Q: The target is a winged helix-turn-helix transcriptional regulator from Chryseobacterium, possibly just one domain of it.

Target sequence: MKSNADNNNRLLISDAPCLDTLKATVRLLSGKWKLQIITFLLEKGRTRFMDIQRGVRGISCKVLSKELQQMEQDCIVVRMESDPKLTIVEYELTEHGCTLKLLLLHITRWGEQHNKIITTTNP

Starting minibinder, 68 residues: MKRYTREEIEEIFARVEDEYGEELIKIVYNEGGEVDSDAYEAALAKLPPEERALFSNAFVDYMAVLAQ

Where does the binder sit?

A: The site spans the target's helical surface from F49 to E72, plus the strands and loop from R79 to Y91. All structures and binding effects here are computed predictions, not measurements. Each variant is compared with the parent, the best design so far.

Q: Consider R3E+Y40F+F59L in the binder. Does it raise, lower, or preserve predicted binding?

A: It lowers it sharply, and the parent stays. There, binder loop residue R3 forms a salt bridge with target E72, Y40 in helix 3 rests on target M50, and F59 in helix 4 covers target F49, M50 and C61. The variant cannot be placed reliably, so which replacement matters is unclear.

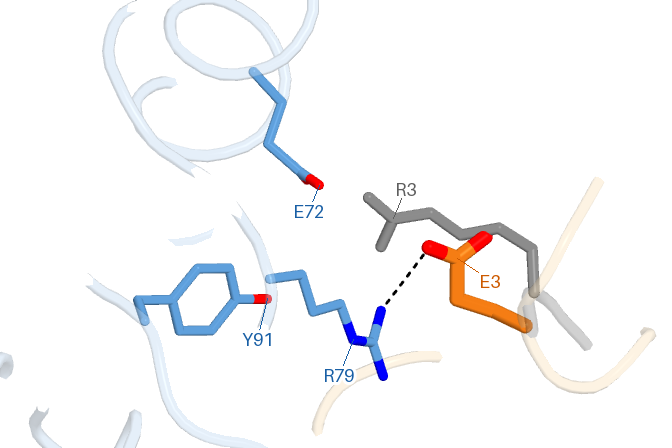
Binder R3E beside target E72, R79 and Y91, with the old side chain gray, the new one orange and target residues blue. Throughout, dashed lines are the polar contacts of just the one model drawn; the description keeps to bonds found in a majority of the models.

Q: Suppose M1F+A53V+D61K were introduced. What would happen to binding?

A: It would probably weaken greatly, so the set is dropped. In the parent, M1 grazes target R79, while in helix 4, A53 meets target L86 and T87 and D61 pairs with target R79. The variant has no dependable pose. Lysine facing arginine is a plausible problem, though it is not tested alone.

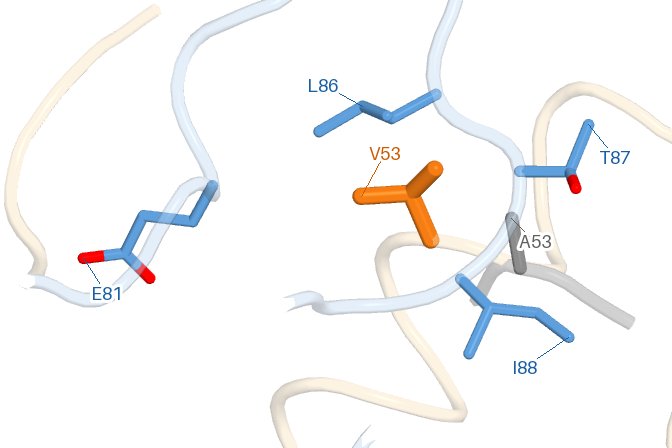
Binder A53V near target E81, L86, T87 and I88.

Q: Is binding preserved in the A64E variant?

A: Preserved and improved, by prediction, making this the parent. The helix 4 position keeps its backbone hydrogen bond to target S65, while the longer side chain reaches target Q69 and forms a salt bridge with R79. These gains apparently outweigh the like charge of nearby target E72. Elsewhere, binder M63 gains contacts with target F49 and S65, and binder D38 takes over from E41 in pairing with target R54.

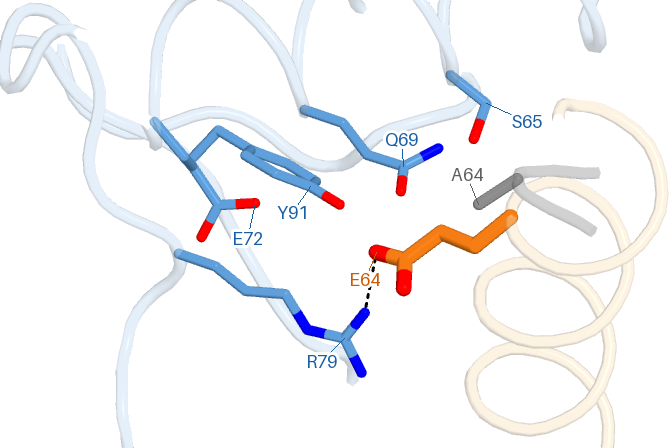
Binder A64E among target S65, Q69, E72 and R79.

Q: Consider R3H+R52H+M63A. Does predicted binding rise, fall, or hold?

A: It falls steeply, and the parent is kept. Binder H3 hydrogen-bonds to target E81 but lacks the salt bridge to E72. In helix 4, A63 still touches target F49 and C61 but loses the backbone hydrogen bond to S65, while position 52 only skims target I88 either way. The lost charge pair and the smaller side chain at 63 could both contribute.

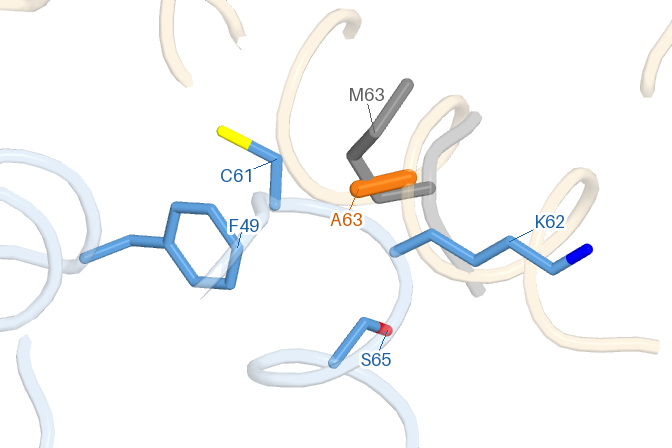
Binder M63A beside target F49, C61, K62 and S65.

Q: Suppose the binder carried M1L+E41K+S56T. How would it fare?

A: Binding would probably weaken, so none is retained. Binder M1 touches target R79, E81 and P84, whereas leucine reaches only E81. In helix 3, E41K gives up a salt bridge to target R48 and packing against M50 and R54. In helix 4, T56 meets target I88 as serine does. Binder S37 also loses packing, so the cost may be spread out.

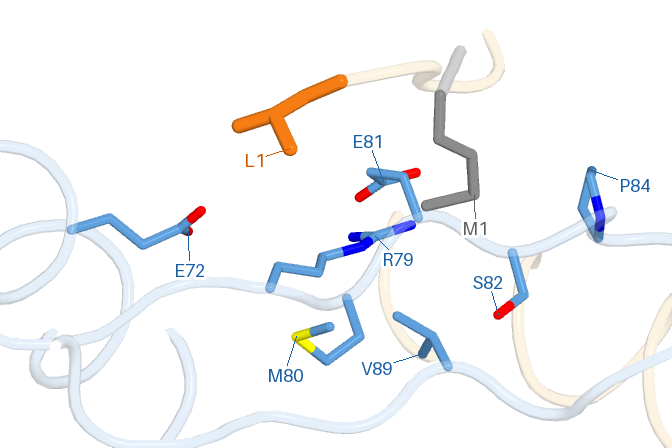
Binder M1L near target R79, E81 and P84.

Q: Is binding preserved with A53E+N57A?

A: No, it is predicted to be greatly reduced, and the parent stands. Binder N57, in helix 4, hydrogen-bonds to the target backbone at P84, T87 and V89. Alanine has no amide to do that and merely brushes V89. This is a likely cause, although binder E53 also brings a charge against the largely nonpolar target stretch of L86, T87 and I88.

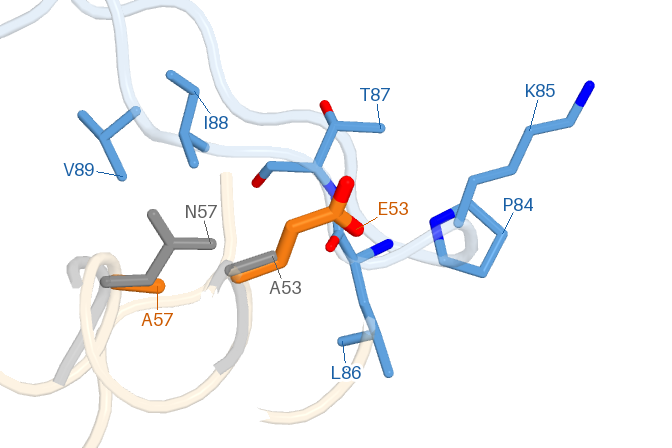
Binder A53E+N57A along target P84 through V89.

Q: Consider M1F+Y40H. Does it raise, lower, or preserve modelled binding?

A: It lowers it, and the pair is discarded. Binder F1 shifts from target R79 and E81 toward S82 and D83, still touching P84. Binder H40 stays on target M50, but neighboring S37 loses its hydrogen bond to target Q53. Either replacement could be responsible.

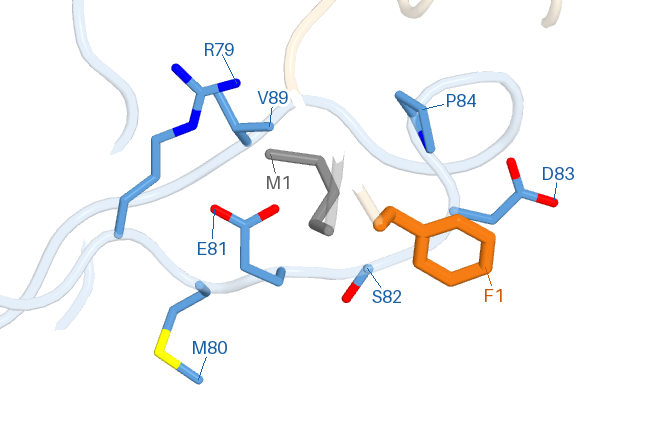
Binder M1F beside target R79, E81, S82, D83 and P84.

Q: Suppose E17R+A53V were introduced. What would binding do?

A: It would likely improve, and both enter the parent. In the outgoing parent, A53 touches only target T87, whereas valine reaches L86, T87 and I88. A small branched hydrophobe plausibly suits that loop, even though binder E41 loses its salt bridge to target R48. Binder position 17, in helix 1, makes no steady contact, but an indirect contribution cannot be excluded. The earlier setback involving A53V may therefore reflect its companion replacements.

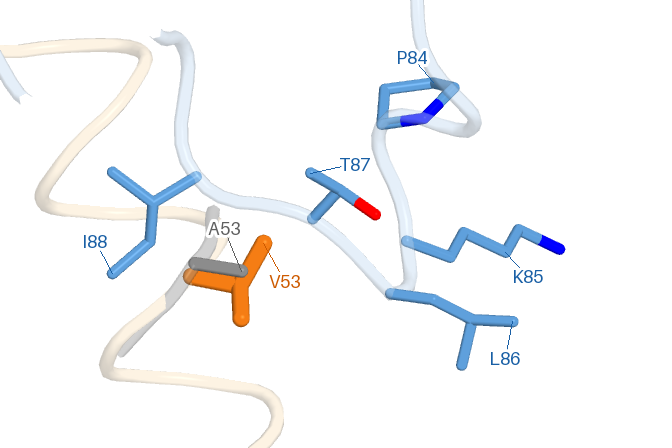
Binder A53V against target P84 through I88.

Q: Is binding preserved in the R3W+V60I variant?

A: No, it is expected to weaken, so the parent remains. Binder W3 lies against target S82, P84 and V89, abandoning the salt bridge to E72. In helix 4, I60 touches target V89 as well as F49, but binder F59 loses target M50 and binder M63 loses target F49. The added bulk may disturb its neighbors, or the missing charge may dominate.

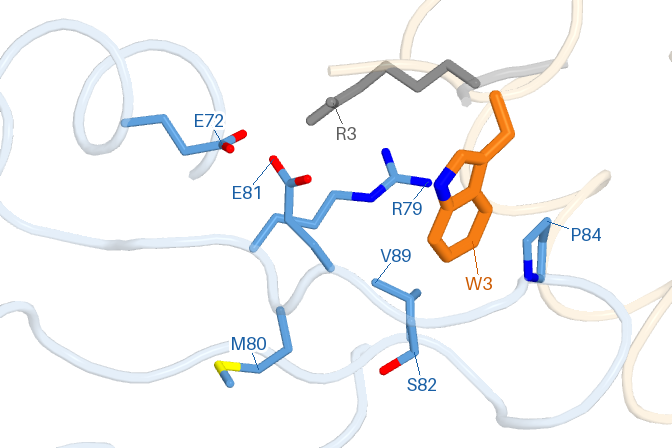
Binder R3W with target E72, R79, S82, P84 and V89.

Q: Consider Y40F+N57Q+E64N. Is predicted binding raised, lowered, or preserved?

A: Lowered, and nothing carries forward. Binder F40 still rests on target M50. Binder Q57 loses the hydrogen bonds to the target backbone at T87 and V89, suggesting that the amide's reach matters. Binder N64 hydrogen-bonds to target S65 and Q69 but gives up the salt bridge with R79. Binder V53 also loses some packing, and these effects cannot be separated.

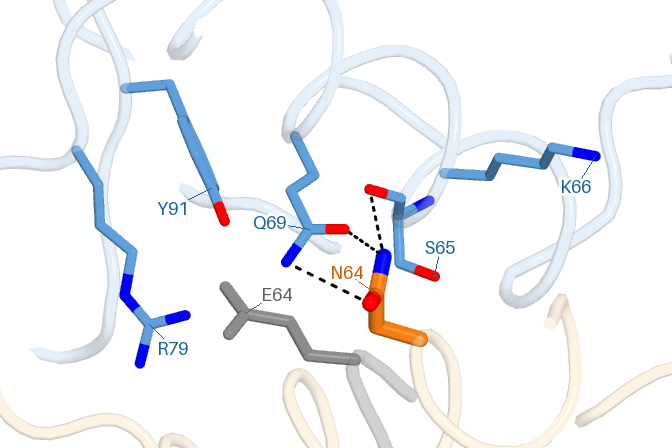
Binder E64N near target S65, Q69 and R79.

Q: Suppose V65L were introduced alone. What would happen?

A: Probably little change in binding, and the parent keeps valine. Neither side chain at this helix 4 position steadily contacts the target. Binder L54 and N57 gain packing against target K85 and I88, respectively, without evident benefit.

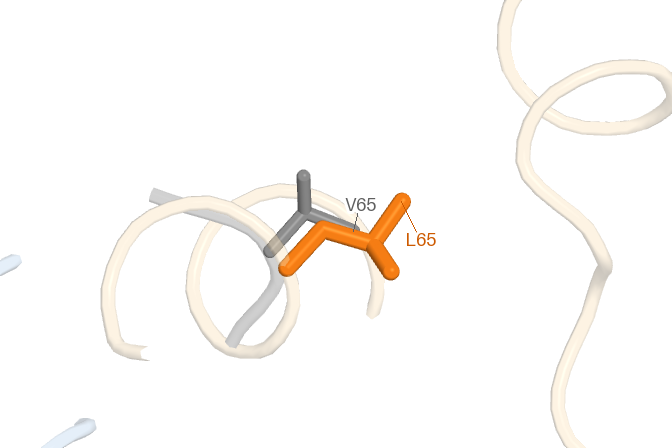
Binder V65L, with no target residue close enough to be drawn.

Q: Is binding preserved with D38Y+V53F+D61E?

A: No, the predicted loss is large, and the parent is unchanged. In helix 3, Y38 leans on target R54 where aspartate forms a salt bridge. Binder F53 retains target T87 and I88 but loses L86, while binder E61 still pairs with target R79. The lost charge pair or an oversized ring at 53 may contribute, but these modest contact changes do not fully explain the drop.

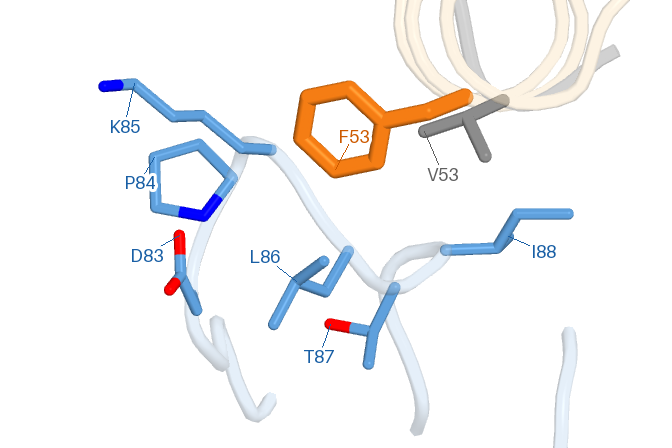
Binder V53F beside target D83 through I88.

Q: Consider E41R+F59L+E64Q. Does computed binding rise, fall, or hold?

A: It falls a long way, so the set is dropped. Binder L59 keeps target M50 but loses F49 and C61. Binder Q64 exchanges the salt bridge with target R79 for a hydrogen bond. Binder R41 pairs with target D51, yet also approaches positively charged R54. Reduced nonpolar coverage and poorer charge pairing are reasonable suspects, especially as binder R3 also loses its bridge to target E72.

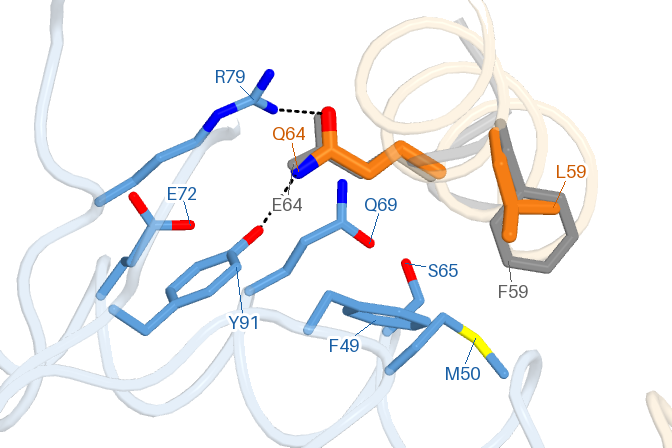
Binder F59L+E64Q with target F49, M50, S65, Q69 and R79.

Q: Suppose the binder carried D38T+V60K. What would happen to binding?

A: It would probably weaken severely, and the parent stays. There, D38 pairs with target R54 and V60 sits against target F49. No reliable placement emerges for the variant. Burying a lysine against an aromatic ring could be costly, as could removing the acid.

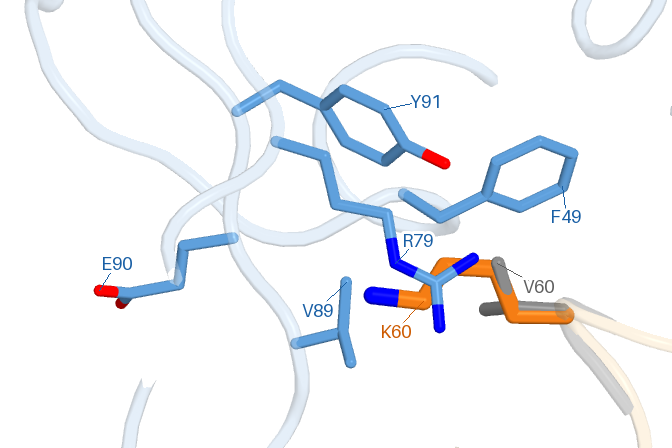
Binder V60K, laid onto the parent's pose, near target F49, R79, V89 and Y91.

Q: Is binding preserved in the M1P+Y29K+N30P variant?

A: Preserved and improved in the prediction, so all three join the parent. Binder P1 rests against target E81, replacing methionine's backbone hydrogen bond to E81 and contact with P84. Binder loop positions 29 and 30 have no steady target contact before or after. The contacts do not explain the gain, though proline might stiffen a loop.

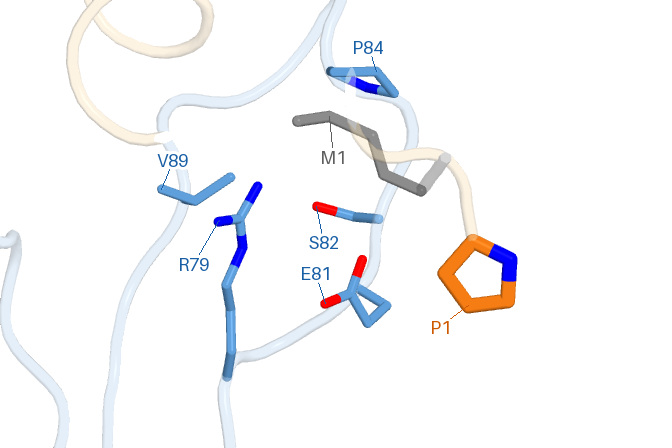
Binder M1P near target R79, E81 and P84.

Q: Consider F59Y. Does it raise, lower, or preserve predicted binding?

A: It lowers it, so phenylalanine stays. Tyrosine covers the same target residues, F49, M50 and C61, while binder E34 loses contact with target S60. The only chemical addition is a hydroxyl, which this nonpolar patch probably accommodates poorly.

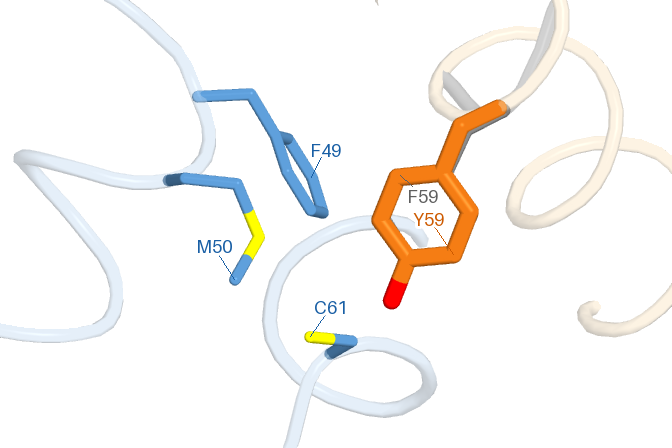
Binder F59Y against target F49, M50 and C61.

Q: Which design is best overall?

A: The one carrying M1P+E17R+Y29K+N30P+A53V+A64E. It is predicted to bind far better than the start, with a confidently modelled interface.

Final sequence: PKRYTREEIEEIFARVRDEYGEELIKIVKPEGGEVDSDAYEAALAKLPPEERVLFSNAFVDYMEVLAQ

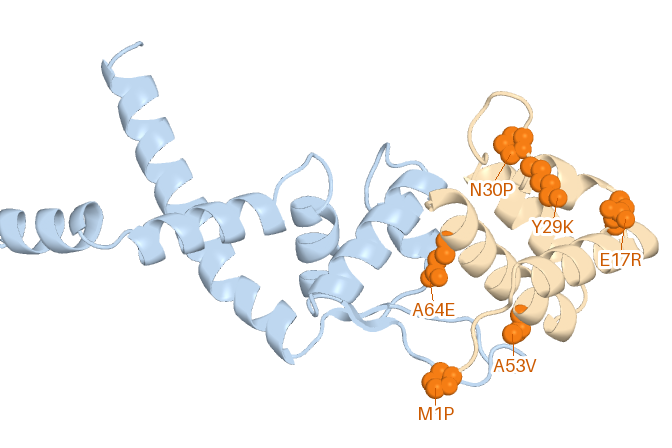
The whole final complex, with the target pale blue, the binder pale orange and side chains that differ from the start as orange spheres.

Q: What does this target want from a binder?

A: The predictions favor an interface carried mainly by binder helix 4. Nonpolar F59, V60 and M63 gather around target F49, a compact hydrophobe at 53 meets the target loop around L86, and N57 hydrogen-bonds to the target backbone nearby. Acids at binder 61 and 64 pair with target R79. Outside that helix, binder R3 pairs with target E72, binder S37 hydrogen-bonds to target Q53, and binder Y40 covers target M50.

The clearest predicted preferences, each isolated by a single replacement, are glutamate over alanine at 64 and phenylalanine over tyrosine at 59. Combined variants argue more tentatively against lysine at 60 or 61, a positive charge at 41, smaller side chains at 59 or 63, a charged or bulky residue at 53, and replacing binder R3, D38 or N57.